Engineer: The target is the AlpA family phage regulatory protein from Gluconobacter: MFEMSETLDQLLTAQEVAGKLRTTQSNLYRKIKAGRFPAPIQLSVRCVRWRESDVVRWLNSLPTSAPSEADLETA

The starting antibody Fv, numbered sequentially along each chain, is: VH: QVQLQQSGAELVRPGTSVKVSCKASGYEFEYYPMQWIKQRPGQGLEWIGVIKPANGLIDYNANFKGKATLTADKSSSIVYMQLSSLTSDDSAVYFCARDLSDPIPALAYWGQGTTLTVSS VL: DVVMTQTPLSLPVSLGDQASISCSSSQSLLDSDGNTQLHWYLQKPGQSPKLLIYKVSNRASGVPDRFSGSGSGTYFTLKISRVEAEDLGVYFCSQSVQLPETFGGGTKLEIK

The predicted pose of the binder on its target:
């Protein structure tokens, strides 16, 4: 895997992740507790980071609010 | 609102052990590390260690390794600090404290303190 | 360990005076994320320490704007533009760039 890039993935703080999702750190942790957001990497007792690629992958896995195929059929 | 409520004052004999508690409320307890600070009169503030309740990871100040033991109970939102083999040097006020946020490790929330007196 | 040195140890003032407290560190307080992890606390008699300033110059919630922090590298200053009675107590600087976290020895702000 690392041979494909030679570059480490960007690591994000909880503040940066919450900012990118336009939410709060409290809400972010509620999502993690509920299993609805990827858990961070634990670098040390006080330091957690998310790989940007994991956050992007999670975002891309969410449904859009676009109408279903059935709804578009009548248009 | 974040609140940290500590157990009451302790008067103990040398050579014994004591367990101080810190009950947290108002935030997602398990995801924020909890730190412990010692304050002796005239000696200022001394960092003891930190525990992350979610996974039980701990870091100790080398000066307190073997003296202090940190544990957490996620179900009750309580962190404990046990001090062993007590001497008069352990007489102090002990605080639990939590950081402001990630990545701001500034101690924004403090318990009221627990006074420990070791009578020799 | 990072050594934090505060001056003065005692700072007698009259109400309304400007007060200035210095803090120096034995090494840079810049962390790998580009943040300078230098913080200031006030401890009033019989109370827990209270965060005043984080990351050199950011006032914590509820802290009056007469408190300001500055500095860079290894030298930092806390200023109080007009001292009020509620400002009396012991001020501590601290670093949290590496463990163990360490604190300055304190500066007692008191009425002369």
């Amino acid at each position: 895997m690392f041979e494909m890039s030679e570059t480490l993935d960007q690591l994000l703080t909880a503040q940066e992740v919450a900012g990118k999702l336009r939410t709060t750190q409290s809400n972010l942790y509620r999502k993690i507790k509920a299993g609805r957001f990827p858990a961070p990497i634990q670098l040390s007792v006080r330091c957690v980071r998310w790989r940007e690629s994991d956050v992007v992958r999670w975002l891309n896995s969410l449904p859009t609010s676009a109408p279903s195929e059935a709804d578009l059929e009548t248009a | 609102q974040v609140q940290l409520q500590q157990s009451g004052a302790e008067l103990v004999r040398p050579g014994t052990s004591v367990k101080v508690s810190c009950k947290a409320s108002g935030y997602e307890f398990e995801y924020y590390p909890m730190q412990w600070i010692k304050q002796r009169p005239g000696q200022g503030l001394e960092w003891i260690g930190v525990i992350k309740p979610a996974n039980g990871l701990i870091d100790y100040n080398a000066n307190f390794k073997g003296k202090a033991t940190l544990t957490a109970d996620k179900s009750s939102s309580i962190v404990y600090m046990q001090l062993s083999s007590l001497t008069s040097d352990d007489s102090a006020v002990y605080f639990c404290a939590r950081d402001l946020s990630d990545p701001i490790p500034a101690l924004a929330y403090w318990g009221q303190g627990t006074t420990l007196t070791v009578s020799s | 360990d990072v050594v934090m040195t505060q001056t003065p140890l005692s700072l007698p003032v009259s109400l309304g005076d400007q007060a200035s407290i210095s803090c120096s560190s034995s090494q840079s307080l810049l962390d790998s994320d580009g943040n300078t992890q230098l913080h200031w606390y006030l401890q009033k008699p019989g109370q827990s320490p209270k965060l005043l300033i984080y990351k050199v110059s950011n006032r914590a919630s509820g802290v009056p704007d007469r408190f300001s922090g500055s500095g860079s590298g290894t030298y930092f200053t806390l200023k109080i533009s007009r001292v009020e009675a509620e400002d009396l107590g012991v001020y501590f600087c601290s670093q949290s760039v590496q463990l163990p976290e360490t604190f300055g020895g304190g500066t007692k702000l008191e009425i002369k």

Analyst: Every structure and binding outcome here is a computational prediction, not a measurement.

Engineer: Heavy Tyr31 rests against target Tyr29, Ile32 and Lys33, and heavy Ser101 grazes target Gln25. Before I order heavy Y31F with S101D, do they hurt binding?

Analyst: No, they are predicted to help, and this becomes the running best. Heavy Phe31 keeps the same partners, so the hydroxyl seems unnecessary, while heavy Asp101 settles against target Gln25. Either could explain the gain.

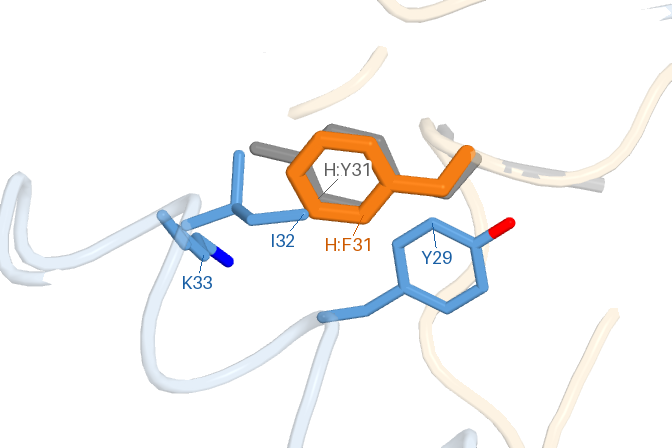
Heavy Y31F beside target Tyr29, Ile32 and Lys33, with the old side chain gray, the new orange and the target blue. Each close-up shows one of several predicted models, with close polar atoms joined by dashes; some don't hold up in repeat predictions, and the text doesn't count them.

Engineer: Should I prioritize heavy F31W, on that same patch, with light D33W, which replaces a salt bridge to target Arg49?

Analyst: No, predicted binding falls. Heavy Trp31 loses target Lys33, and light Trp33 lies against target Leu43 and Arg49 without pairing charges. The extra bulk apparently doesn't compensate.

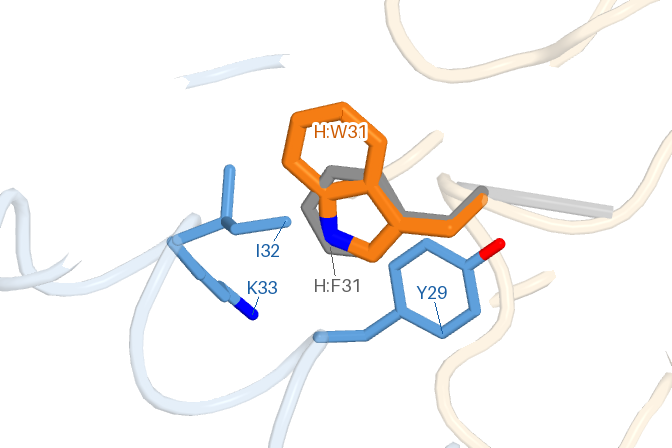
Heavy F31W beside target Tyr29, Ile32 and Lys33.

Engineer: Heavy Asp59 contacts target Val45, and heavy Pro105 skims target Arg46. Do heavy F31I, D59W and P105Y with light D33W improve on the running best?

Analyst: No, predicted binding declines sharply. Light Trp33 reaches target Leu11, Leu43 and Arg49, and heavy Tyr105 meets target Arg46. But heavy Ile31 keeps only target Tyr29, heavy Trp59 hardly reaches target Val45, and heavy Tyr32 and Gln35 lose their contacts. The losses seem to outweigh the gains.

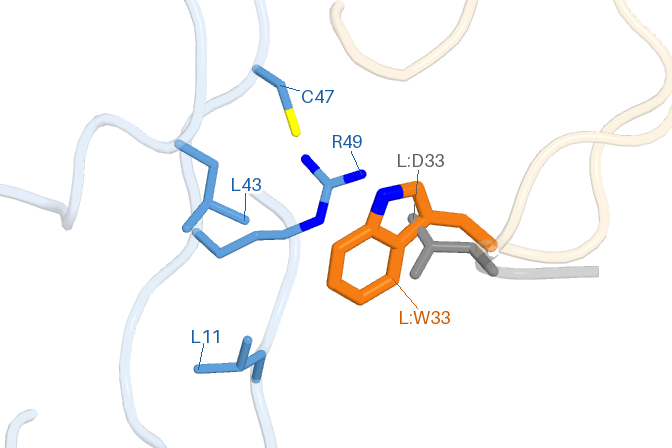
Light D33W among target Leu11, Leu43, Cys47 and Arg49.

Engineer: Heavy Ile58 grazes target Val45, heavy Pro105 and light Leu99 graze target Arg46, and light Gln98 has no stable partner. Would heavy I58T and P105K with light Q98K and L99N hurt?

Analyst: No, they help in the prediction and join the running best. Heavy Lys105 lies against target Arg46, perhaps using its hydrocarbon stretch, since both are positive. The others gain no contacts, and heavy Lys52 and Asp59 lose some packing, so the cause is uncertain.

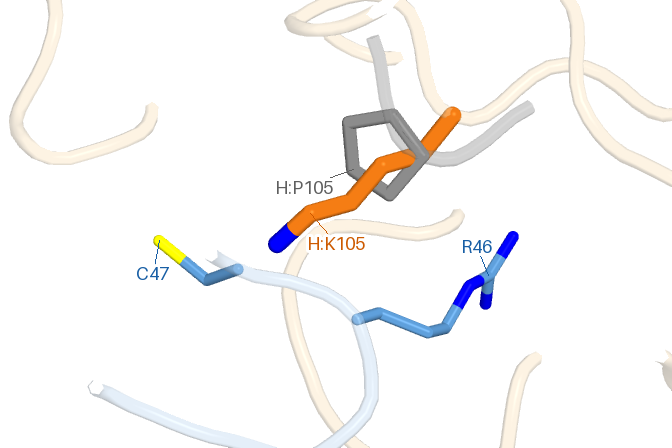
Heavy P105K beside target Arg46 and Cys47.

Engineer: Heavy Asp102 bridges to target Arg49 and hydrogen-bonds with target Ala14 and Gln25. Light Glu101 pairs with target Arg46, which heavy Leu107 brushes. Should I prioritize heavy F31N, D102Y and L107Y with light E101L?

Analyst: No, predicted binding falls steeply, and the antibody cannot be placed reliably. Removing acidic partners of both arginines is a plausible cause.

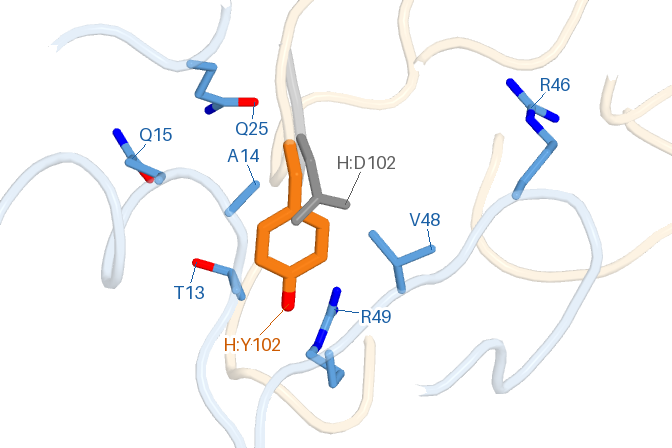
Heavy D102Y laid onto the earlier pose, near target Ala14, Gln25 and Arg49.

Engineer: Heavy Pro33 sits against target Arg46, and heavy Asn55 hydrogen-bonds to target Gln42. Do heavy F31Y, P33R, N55E and L107F improve binding?

Analyst: No, it is predicted to be far weaker. Heavy Tyr31 keeps its patch, but heavy Glu55 loses the hydrogen bond and heavy Phe107 has no lasting contact. Heavy Arg33 bonds to the backbone of target Arg46, which loses its salt bridge to heavy Asp99 and its packing with heavy Gln35. The added positive charge may disrupt that site.

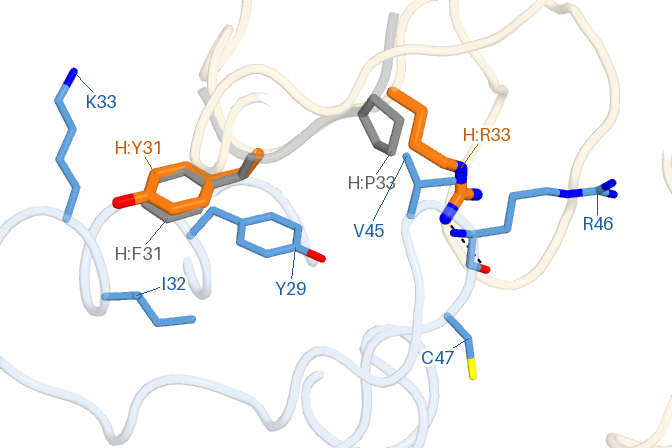
Heavy F31Y and P33R near target Tyr29, Ile32, Lys33 and Arg46.

Engineer: Heavy Glu28 touches target Tyr29 and forms a salt bridge with target Arg30. Heavy Glu30 now only grazes target Lys33, and heavy Ala54 has no regular partner. Before I order heavy E28L, E30D and A54L, do they hurt?

Analyst: No, predicted binding improves, making this the running best. Heavy Leu28 spans target Ser26, Tyr29 and Arg30, and heavy Lys52 regains packing with target Gln42. Heavy Asp30 and Leu54 add no contacts. Nonpolar coverage may suit this helix better than the salt bridge, though that substitution isn't isolated.

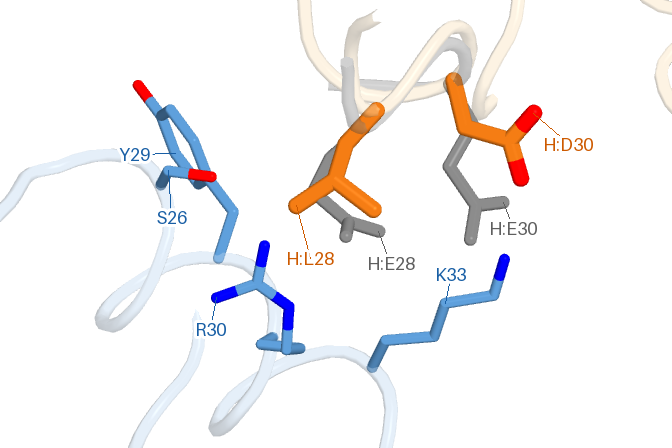
Heavy E28L and E30D along target Ser26, Tyr29, Arg30 and Lys33.

Engineer: Heavy Leu57 contacts target Gln42, heavy Pro103 rests on target Thr13 and Gln15, and light Ser96 skims target Arg46. Should I prioritize heavy L57Y and P103Y with light S96W?

Analyst: No, expected binding drops greatly, with no dependable bound structure. The large rings may crowd the interface, or losing proline may loosen the loop.

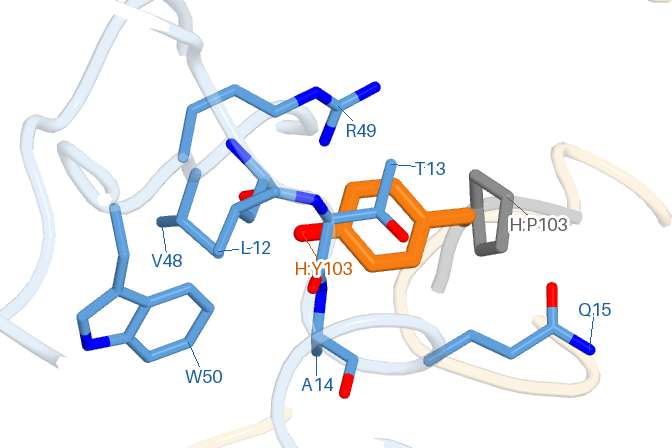
Heavy P103Y laid onto the earlier pose, near target Thr13, Ala14 and Gln15.

Engineer: Heavy Asp99 pairs with target Arg46. Does heavy D99L, with P103K replacing that same proline, beat the running best?

Analyst: No, modelled binding is far poorer and the placement uncertain. Removing an acid and adding a base probably suits this arginine-bearing surface badly.

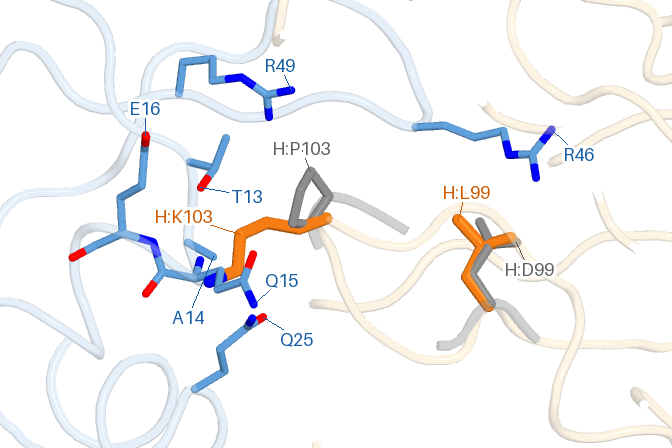
Heavy P103K and D99L laid onto the earlier pose, near target Thr13, Gln15 and Arg46.

Engineer: Would heavy D99N, D101T and D102T hurt? Those aspartates face target Arg46, Gln25 and Arg49, respectively.

Analyst: Yes, predicted binding suffers badly, and no trustworthy complex emerges. The replacements are polar but neutral, suggesting that this loop needs negative charge.

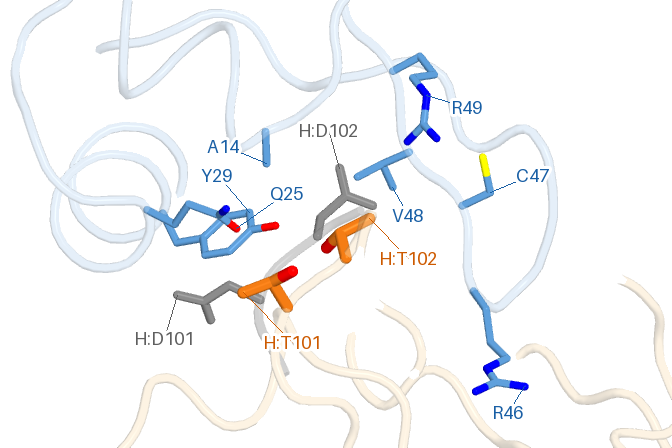
Heavy D102T and D101T laid onto the earlier pose, near target Ala14, Gln25 and Arg49.

Engineer: Should I prioritize heavy L57I and D99V, changing partners of target Gln42 and Arg46?

Analyst: No, computed binding falls sharply, leaving the pose unresolved. Leucine to isoleucine is conservative, so the missing aspartate is the likelier cause.

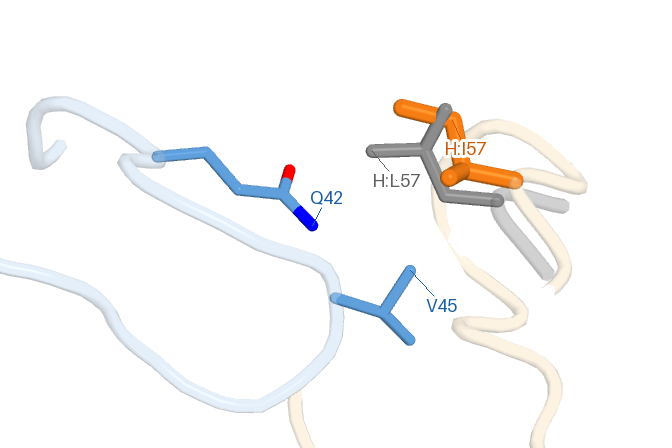
Heavy L57I beside target Gln42 and Val45.

Engineer: Do heavy F31V and D99N with light D33T improve binding? They replace the ring against target Tyr29, Ile32 and Lys33, and acids paired with target Arg46 and Arg49.

Analyst: No, a large decline is predicted. Heavy Val31 reaches only target Tyr29, and both salt bridges disappear. A new hydrogen bond from light Asn99 to target Arg46 apparently cannot compensate.

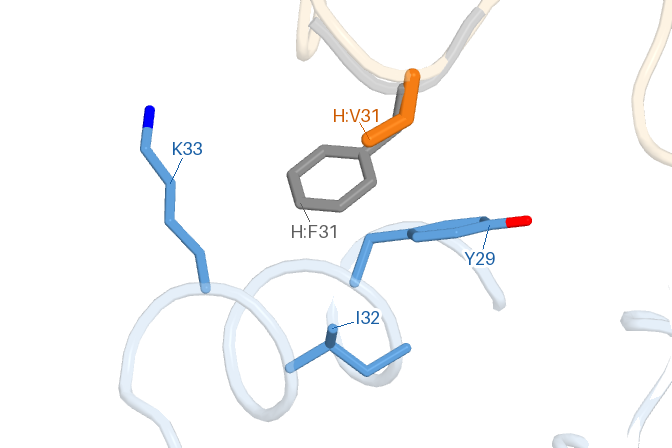
Heavy F31V beside target Tyr29, Ile32 and Lys33.

Engineer: Heavy Leu28 covers target Ser26, Tyr29 and Arg30. Heavy Gln35 hydrogen-bonds to target Arg46, heavy Ile51 grazes target Val45, and heavy Asp102 holds target Arg49. Do heavy L28W, Q35D, I51L and D102S hurt?

Analyst: Yes, severely in the prediction, with no reliable pose to interpret. Losing the heavy Asp102 network is one suspect, and adding an acid elsewhere doesn't rescue the design.

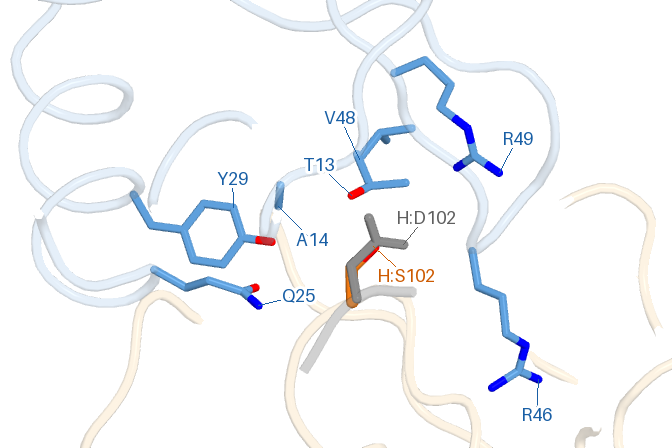
Heavy D102S near target Ala14, Gln25 and Arg49.

Engineer: Heavy Tyr32 leans on target Tyr29, and heavy Lys105 on target Arg46. Should I prioritize heavy Y32F with K105P?

Analyst: No, predicted binding falls. Heavy Phe32 keeps its contact, whereas heavy Pro105 scarcely reaches the arginine. That lost packing may matter, though so might the missing hydroxyl.

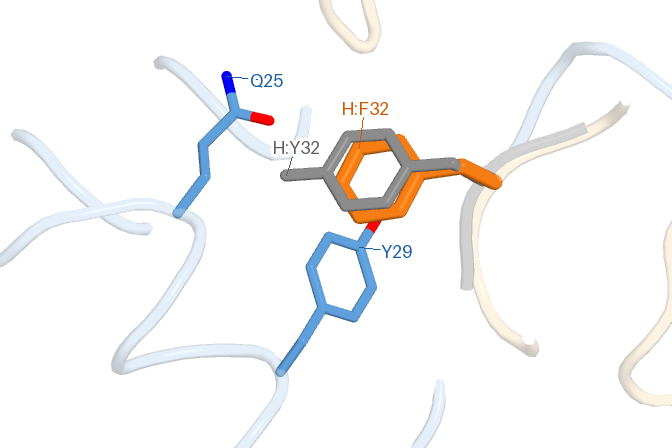
Heavy Y32F beside target Gln25 and Tyr29.

Engineer: Does heavy L28Y with K105D, again changing partners of the target helix and target Arg46, improve on the running best?

Analyst: No, modelled binding declines. Heavy Tyr28 keeps the same partners, and heavy Asp105 adds a salt bridge and a backbone hydrogen bond to target Arg46. The contacts don't explain this result.

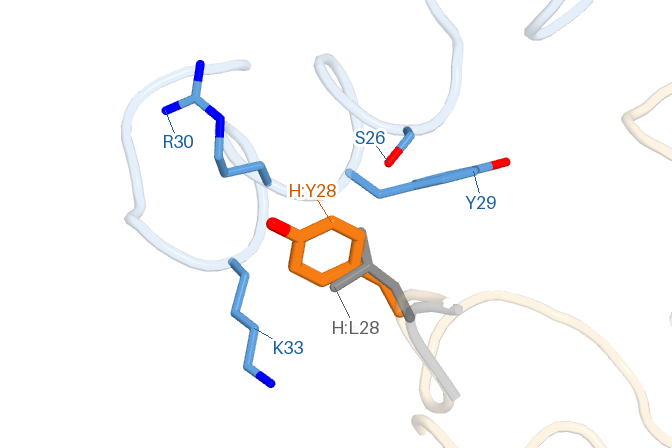
Heavy L28Y along target Ser26, Tyr29, Arg30 and Lys33.

Engineer: Light Asp33 pairs with target Arg49, while light Asn35 has no consistent contact. Before I order light D33N and N35E, do they hurt?

Analyst: No, the predicted effect is essentially neutral, and the running best stays. The salt bridge goes, and light Glu35 finds no partner. Heavy Asp102 may be enough for target Arg49, or the preserved net charge may help.

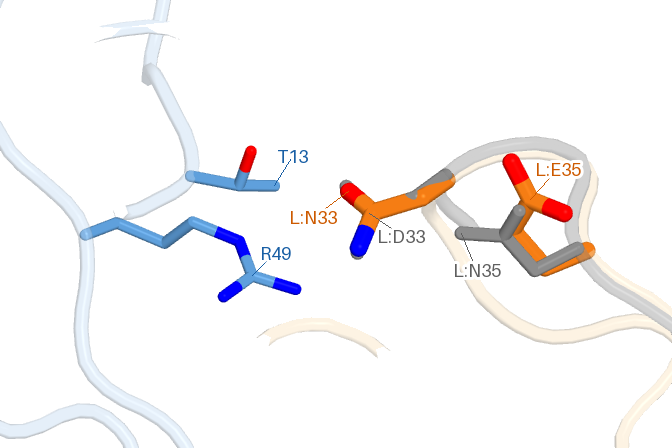
Light D33N and N35E near target Thr13 and Arg49.

Engineer: Heavy Ile51 skims target Val45, and heavy Lys52 hydrogen-bonds to target Gln42. Should I prioritize heavy I51R and K52S, plus D102L and P103Y in the loop against target Thr13 to Gln15 and Arg49?

Analyst: No, predicted binding falls a long way. Heavy Arg51 and Ser52 only brush target Val45, heavy Leu102 shifts to target Tyr29 and Val48, and heavy Tyr103 keeps just target Thr13. Nonpolar contact seems a poor replacement for the lost hydrogen bonds and salt bridge.

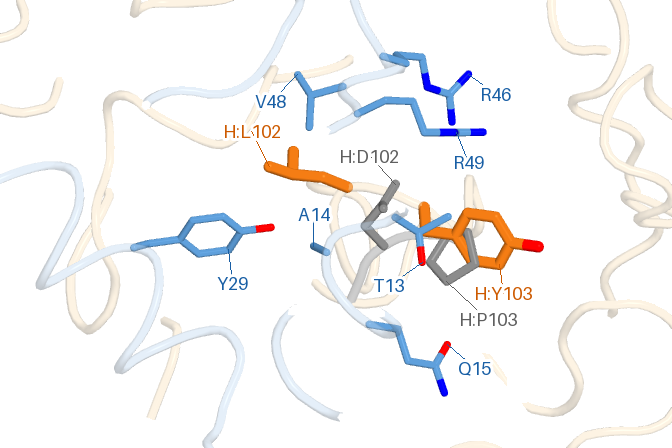
Heavy D102L and P103Y near target Thr13, Tyr29, Val48 and Arg49.

Engineer: Which design is best overall?

Analyst: The one carrying heavy E28L, E30D, Y31F, A54L, I58T, S101D and P105K with light Q98K and L99N. Its interface is confidently modelled, and it is predicted to bind far better than the start: VH: QVQLQQSGAELVRPGTSVKVSCKASGYLFDFYPMQWIKQRPGQGLEWIGVIKPLNGLTDYNANFKGKATLTADKSSSIVYMQLSSLTSDDSAVYFCARDLDDPIKALAYWGQGTTLTVSS VL: DVVMTQTPLSLPVSLGDQASISCSSSQSLLDSDGNTQLHWYLQKPGQSPKLLIYKVSNRASGVPDRFSGSGSGTYFTLKISRVEAEDLGVYFCSQSVKNPETFGGGTKLEIK

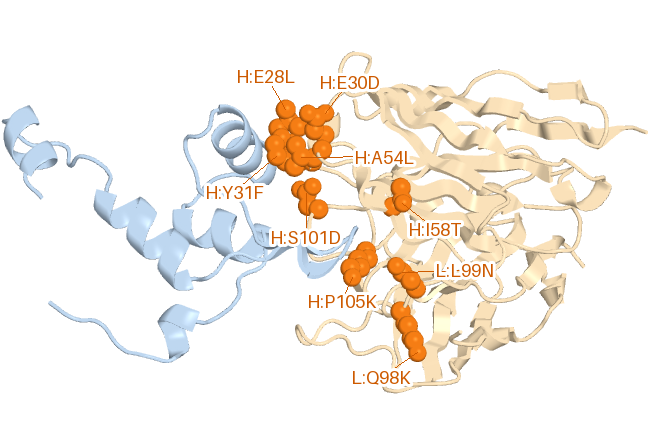
The final complex, with the target pale blue, the binder pale orange and side chains that differ from the start as orange spheres.

Engineer: What does this target want from a binder?

Analyst: The substitutions come in groups, so individual roles are inferred. The predictions favor well-placed acids: heavy Asp99 and light Glu101 at target Arg46, and heavy Asp102 at target Arg49. Light Asp33 looks more negotiable. Along the target helix, they favor nonpolar heavy Leu28, aromatic heavy Phe31 and Tyr32, and heavy Asp101 beside target Gln25. They also favor keeping heavy Pro33, Gln35 and Lys105 around target Arg46, heavy Pro103 against target Thr13 and Gln15, and hydrogen bonds from heavy Lys52 and Asn55 to target Gln42.

They disfavor designs that neutralize heavy Asp99 or Asp102, replace heavy Pro103, put arginine at heavy position 33, or swap heavy Phe31 for tryptophan or a smaller side chain. Extra bulk or another salt bridge is no guarantee of better predicted binding.